Swapping nanobody residues against a DUF7147 protein

The target is a DUF7147 domain-containing protein from Bacillaceae.

Target sequence: MNQRVIKLGNGYADFFELMELAVTNQSRLIACFQLETLDDRISLGIVLKPAKHPSTFMPIYLCLEGFKRDSKRVHQFQEFANQEGHTLHTVAVKPLNLFYDDEQYARYLIGLLRSQRVLPPMG

Starting nanobody, numbered sequentially along the chain: QVQLVESGGGLVQVGGSLRLSCVVSGSVLPANFLGWYRQAPGKRREMVADISTLGKIFYAGSVKGRFTISRDNAKKTSYLQMNNVKPEDTGVYYCRLDSIREYWGQGTQVTVSS

The two are predicted to dock like this:
């Protein structure tokens, strides 16, 4: 199973897009996660099953490093995950600015999320 | 469609109390914030208090200890209890629902007189 990080941006409008994706694709939603850097930069993300046809990948939608730990957006996301019966996975991560480009970050993130069982073992 | 209707505004004496209510109609996601912003003439709109569906509360520093926000999810209503009001609390109070989109009420005037 191919897994692909899809970056939405780091602002309020991008958060609303993430939530809209989660709501409109609720039957495909398999995980909600929160990434935390040491300096309190929070990313929020969801993992969806592949779309039926002709999809060949599992999308990982991500709002990258736009939030703080005790902010309204983080609490709203946590409450959404709880109300939908999903475990919210909190994962410590290296900040984006330590990576050469988005491709390197995406490979790092996918490997980490697999090791934390946020992503399923089967592809 | 989602609509927000505020009530409870009016004239209140310095040191007095006033209770604002906001009723939400329409379909909204369970995970939201339903709170209050205010705007004084010539100033930008500012957050006063906000409360999530599960009860997480935020207050502006200027109202903390004097105002209390609450909500009744069954009635889809947010309440702002304003105690020990000051002249600085004068303004139009807007209800805001923050879900996958933001929604605003039309506002209710609060005027604090000496």
């Amino acid at each position: 199973m191919n897994q692909r990080v899809i970056k939405l941006g780091n602002g309020y409008a991008d958060f609303f897009e993430l939530m809209e994706l989660a709501v409109t694709n609720q039957s495909r939603l398999i995980a909600c996660f929160q990434l935390e850097t040491l300096d309190d930069r929070i990313s929020l993300g969801i993992v969806l099953k592949p779309a039926k046809h002709p999809s060949t990948f599992m999308p990982i939608y991500l709002c990258l490093e736009g939030f703080k730990r005790d902010s309204k957006r983080v609490h709203q996301f946590q409450e959404f995950a709880n109300q939908e019966g999903h475990t919210l996975h909190t994962v410590a991560v290296k900040p984006l600015n330590l990576f050469y480009d988005d491709e390197q970050y995406a490979r790092y993130l996918i490997g980490l999320l697999r090791s934390q069982r946020v992503l399923p073992p089967m592809g | 469609q989602v609509q927000l209707v505020e009530s409870g505004g009016g004239l209140v004496q310095v040191g007095g109390s006033l209770r604002l209510s906001c009723v939400v109609s329409g379909s909204v996601l369970p995970a939201n914030f339903l709170g209050w912003y205010r705007q004084a003439p010539g100033k930008r709109r500012e957050m006063v208090a906000d409360i999530s569906t599960l009860g997480k509360i935020f207050y502006a520093g200027s109202v903390k200890g004097r105002f209390t926000i609450s909500r009744d999810n069954a009635k889809k209503t947010s309440y702002l209890q304003m105690n020990n009001v000051k002249p600085e609390d004068t303004g139009v109070y807007y209800c805001r629902l923050d879900s996958i989109r933001e929604y605003w009420g039309q506002g209710t005037q609060v005027t604090v007189s000496s």

Every structure and outcome here is a computed prediction, and none comes from a binding experiment.

Design 1 swaps Lys56 to Gln in the binder's CDR2, and the modelled interface deteriorates relative to the starting nanobody, our baseline. Lys56 forms a salt bridge with the target's Asp70 and rests against its His75. Glutamine is polar but uncharged, so it cannot make that bridge. The variant has no reliable predicted pose, however, which leaves the cause uncertain.

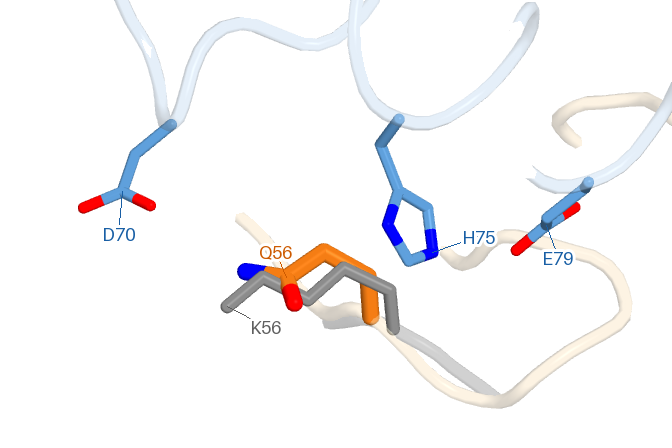
Lys56 to Gln near target Asp70, His75 and Glu79, with the old side chain in gray, the new one in orange and target residues in blue. These views use one predicted model apiece and draw its polar contacts as dashes; the discussion ignores those that don't recur across predictions.

Design 2 changes Asp98 to His in CDR3. The calculation disfavors it. The aspartate pairs with the target's positively charged Lys72 and Arg73, whereas histidine is bulkier and mostly neutral. The complex can no longer be modelled with confidence, plausibly because those basic residues lose their partner.

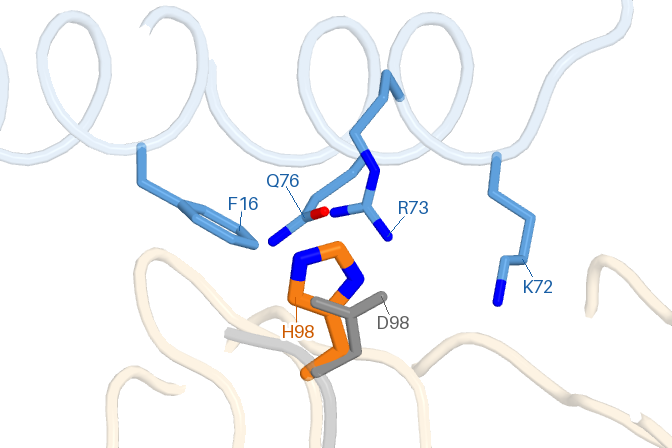
Asp98 to His, laid onto the earlier design's pose, with target Phe16, Lys72, Arg73 and Gln76.

Design 3 makes the swap Leu29 to Phe in CDR1, and the modelled interface improves. Both side chains lie against Val23 of the target, but the aromatic ring offers a broader nonpolar face, which may cover the valine better. Elsewhere, the binder's Asp98 now packs against target Arg73. Phe29 joins the baseline.

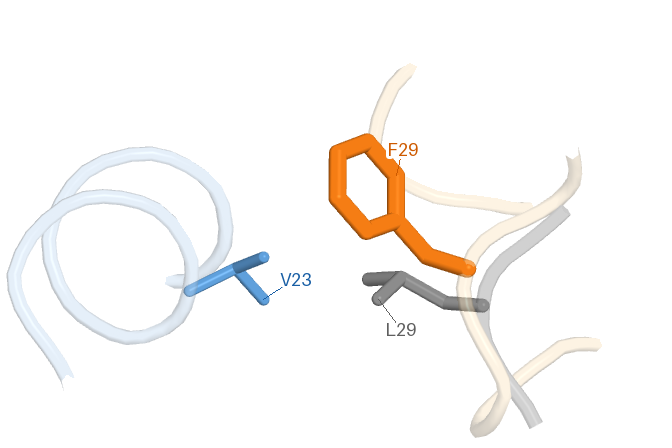
Leu29 to Phe beside target Val23.

Design 4 tries Leu54 to Ile in CDR2, which the calculation strongly disfavors. Leu54 lies against the target's Glu79 and hydrogen-bonds to it through the backbone. With isoleucine, no dependable pose emerges. The two residues are equal in size, but isoleucine branches next to the backbone, which might disturb the loop where it makes that bond.

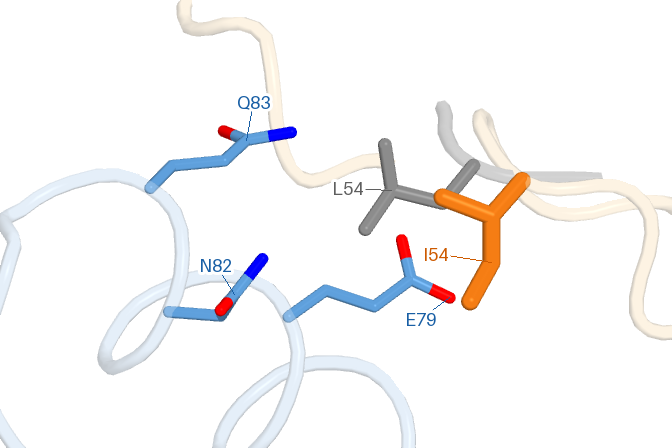
Leu54 to Ile with target Glu79, Asn82 and Gln83.

Design 5 swaps Leu54 to Asn, and the modelled interface deteriorates. Asparagine keeps both the backbone hydrogen bond and the packing with target Glu79, so the contacts do not explain the decline. It branches where leucine does but is polar. Together with the isoleucine result, this suggests that both shape and nonpolar character matter here. Leu54 stays.

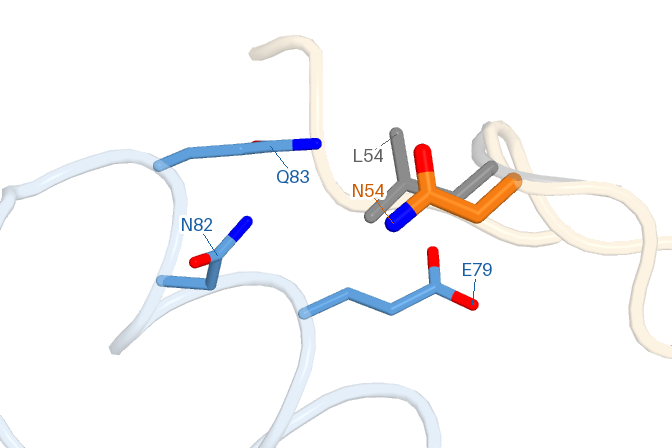
Leu54 to Asn with target Glu79, Asn82 and Gln83.

Design 6 changes Ile100 to Leu in CDR3 and comes out about level with the baseline. Isoleucine contacts the target's Met19, and leucine reaches Val23 as well. The binder's Thr53 gains a backbone hydrogen bond to target Glu79, while its Asp98 stops packing against target Arg73. These shifts may offset one another, and Ile100 is kept.

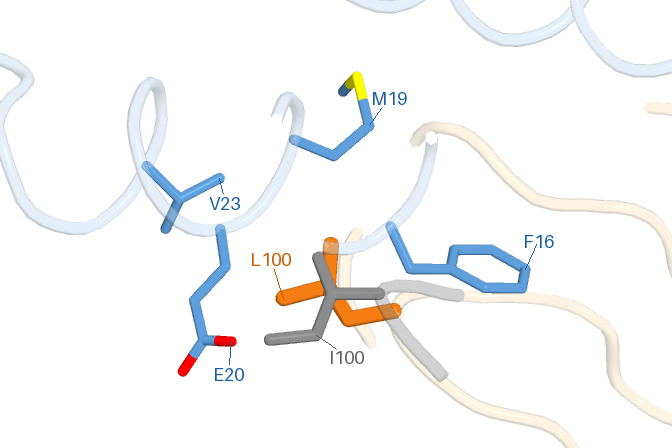
Ile100 to Leu with target Phe16, Met19, Glu20 and Val23.

Design 7 takes Glu102 to Pro in CDR3, a swap favored by the calculation. The glutamate only grazes the target's Phe16, whereas proline settles against it. A nonpolar ring suits an aromatic neighbor, and proline may also stiffen the loop. The binder's Phe29, Asp98 and Ile100 gain packing with target Glu84, Phe16 and Val23, respectively, and its Arg96 no longer sits close to the like charge of target Lys72. Pro102 is carried forward with Phe29.

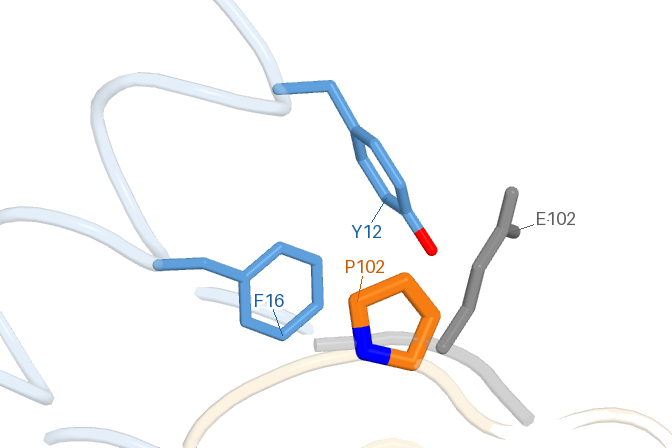
Glu102 to Pro with target Tyr12 and Phe16.

Design 8 swaps Arg101 to Val in CDR3. The modelled interface deteriorates sharply. Neither side chain does more than brush the target's Phe16, and the losses appear elsewhere: the binder's Phe29, Phe58 and Asp98 give up their packing with target Glu84, His75 and Phe16, respectively. Arg101 may therefore help indirectly, through the loop's shape or overall charge, and it remains in the baseline.

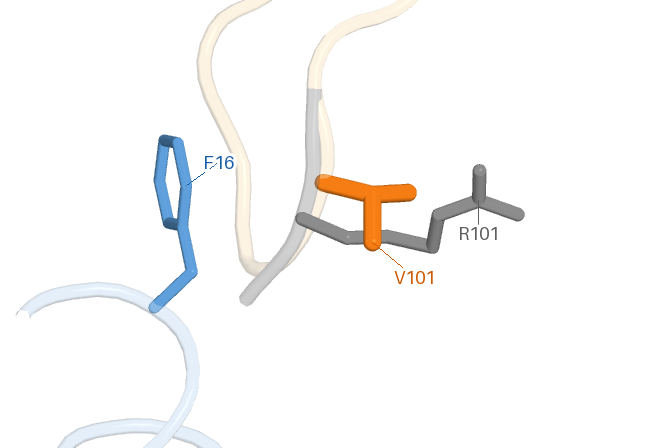
Arg101 to Val beside target Phe16.

Design 9 tries Lys56 to Val in CDR2, and the calculation finds little difference. In the current baseline's model, Lys56 rests against target His75 without the salt bridge to Asp70, and valine keeps that packing. Charge thus seems dispensable here. Nonpolar contact with the histidine could be what lysine and valine supply better than glutamine, although glutamine was tried on an earlier baseline. Lys56 is retained.

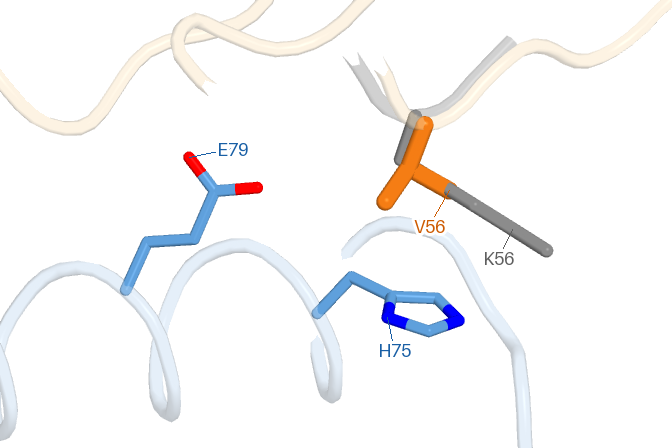
Lys56 to Val with target His75 and Glu79.

Design 10 changes Phe33 to Ile in CDR1, leaving the modelled interface about as good as before. The ring spans the target's Lys72, His75 and Gln76, while the smaller isoleucine reaches only Gln76. The binder's Phe29 also loses touch with target Glu84, and its Phe58 with target Asp70. The contacts do not show why these losses cost so little. The baseline keeps Phe33.

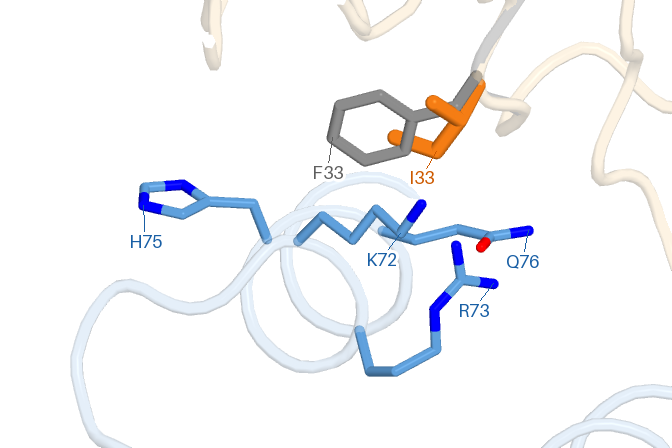
Phe33 to Ile with target Lys72, Arg73, His75 and Gln76.

Design 11 makes the swap Asn32 to Leu in CDR1 and is heavily disfavored by the calculation. Asparagine hardly meets the target's Gln76, while leucine presses against Gln76, Glu79 and Phe80. But the binder's neighboring Ala31 loses its backbone hydrogen bond to Gln76 and its packing with Glu79 and Phe80. The binder's Pro30 picks up target Phe80, and its Arg96 again approaches the positive Lys72 of the target. Leucine appears to displace Ala31, so its new contacts probably come at the expense of better ones.

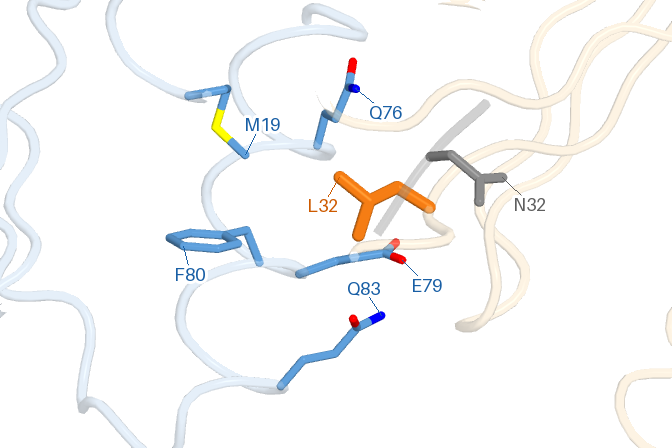
Asn32 to Leu with target Met19, Gln76, Glu79, Phe80 and Gln83.

Design 12 swaps Asp50 to Thr in CDR2, and the modelled interface deteriorates greatly. Asp50 lies against the target's Lys72 and forms a salt bridge with it. Threonine has no negative charge to offer, and the variant cannot be placed reliably on the target. As with Asp98, the likely lesson is that this lysine needs acidic partners.

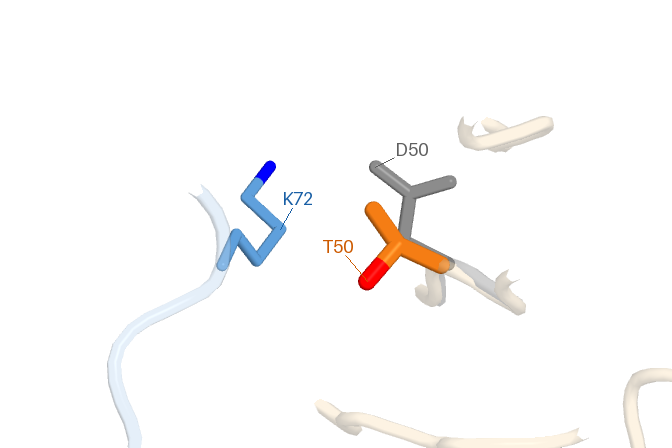
Asp50 to Thr, laid onto the earlier design's pose, with target Lys72.

Design 13 takes Pro30 to Arg in CDR1. The modelled interface improves. Proline makes only glancing contact with the target's Gln83. Arginine packs along that residue, hydrogen-bonds to its backbone and forms a salt bridge with target Glu84, so its length and positive charge seem well matched to this acidic spot. The binder's Ala31 loses its backbone hydrogen bond to Gln83, while its Leu54 gains packing there. Arg30 enters the baseline alongside Phe29 and Pro102.

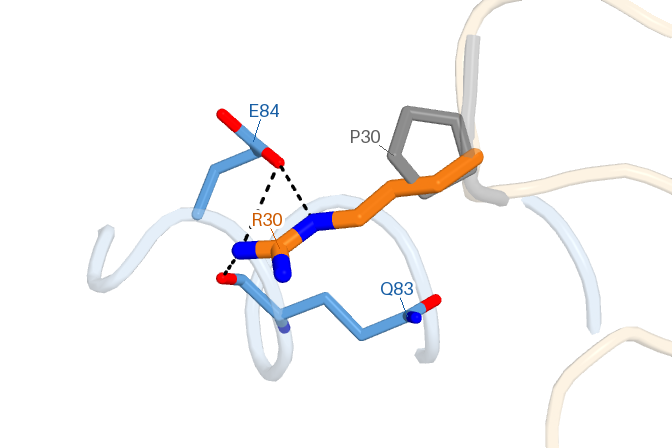
Pro30 to Arg with target Gln83 and Glu84.

Design 14 tries Ile100 to Val in CDR3, and the calculation shows no clear preference. Valine is shorter but still touches the target's Met19, Glu20 and Val23, just as isoleucine does in this baseline. Taken with the leucine swap, this suggests a patch that accepts aliphatic side chains without demanding an exact shape. Ile100 stays.

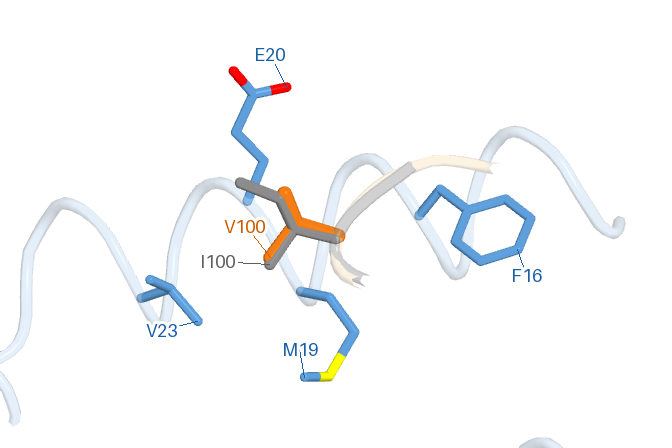
Ile100 to Val with target Phe16, Met19, Glu20 and Val23.

Design 15 changes Asp98 to Phe in CDR3, and the calculation disfavors it by a wide margin. In the baseline, Asp98 forms salt bridges with the target's Lys72 and Arg73, packs against Phe16 and Arg73, and hydrogen-bonds through its backbone to Gln76. No trustworthy pose is found with phenylalanine. Like histidine, it replaces a small acid with a bulky ring, so lost charge, crowding or both could be responsible.

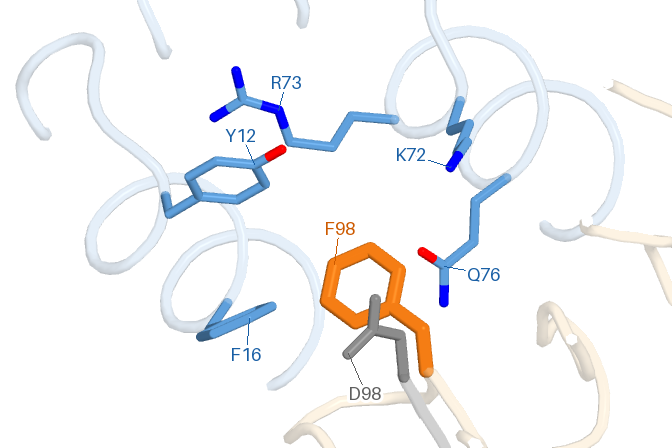
Asp98 to Phe with target Tyr12, Phe16, Lys72, Arg73 and Gln76.

Design 16 swaps Phe58 to Asp in CDR2, and the modelled interface deteriorates severely. The ring lies across the target's Asp70, Ser71, Lys72 and His75. Aspartate removes that broad surface and may be repelled by Asp70, though the variant's pose is too uncertain to confirm either effect. Being close to Lys72 is apparently not enough to make a position suit an acid.

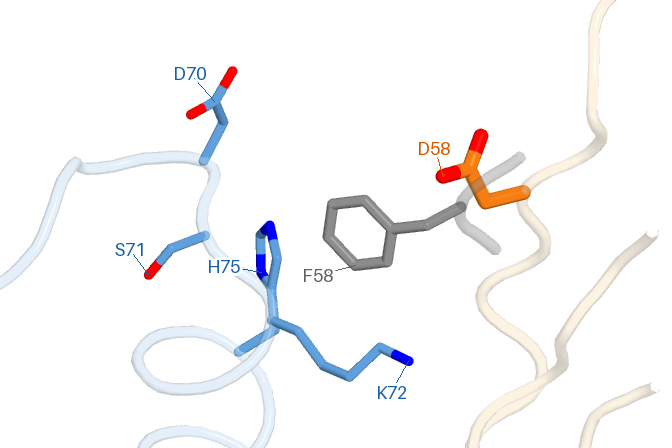
Phe58 to Asp with target Asp70, Ser71, Lys72 and His75.

The best design overall is design 13, which combines Leu29 to Phe, Pro30 to Arg and Glu102 to Pro. The calculation favors it far above the starting nanobody, and its interface is modelled with confidence.

Final nanobody: QVQLVESGGGLVQVGGSLRLSCVVSGSVFRANFLGWYRQAPGKRREMVADISTLGKIFYAGSVKGRFTISRDNAKKTSYLQMNNVKPEDTGVYYCRLDSIRPYWGQGTQVTVSS

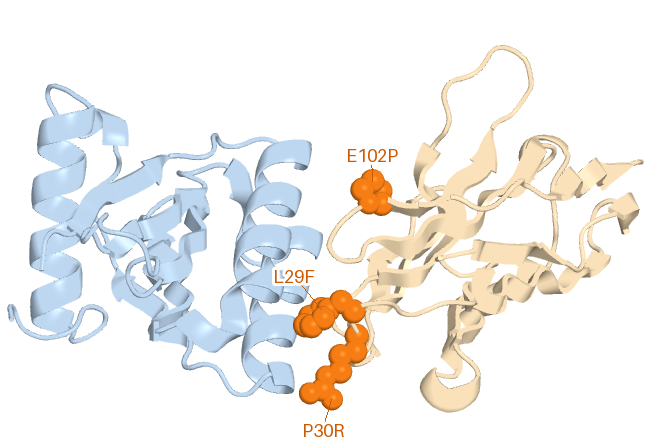
The whole final complex, with the target in pale blue, the binder in pale orange and the side chains that differ from the start as orange spheres.

Against this mostly helical site, the predictions favor a binder that meets the target's Lys72 and Arg73 with small acidic side chains: Asp50 for the lysine and Asp98 for both. Near the target's Gln83 and Glu84 they favor a long, positive side chain, supplied by Arg30. On the binder's nonpolar side, they favor Phe29 against target Val23 and Phe80, Pro102 against Phe16, Leu54 against Glu79, and the ring of Phe58 across Asp70, Ser71, Lys72 and His75.

Other binder positions look more forgiving. Isoleucine, leucine and valine fare alike at 100, position 33 tolerates isoleucine, and position 56 tolerates valine, though glutamine there is disfavored. The predictions argue against replacing either aspartate with an uncharged residue, putting an acid at 58, or using isoleucine or asparagine at 54. They also favor keeping Asn32 and Arg101, which scarcely touch the target but may support the residues that do, including Ala31 with its backbone hydrogen bond to target Gln76.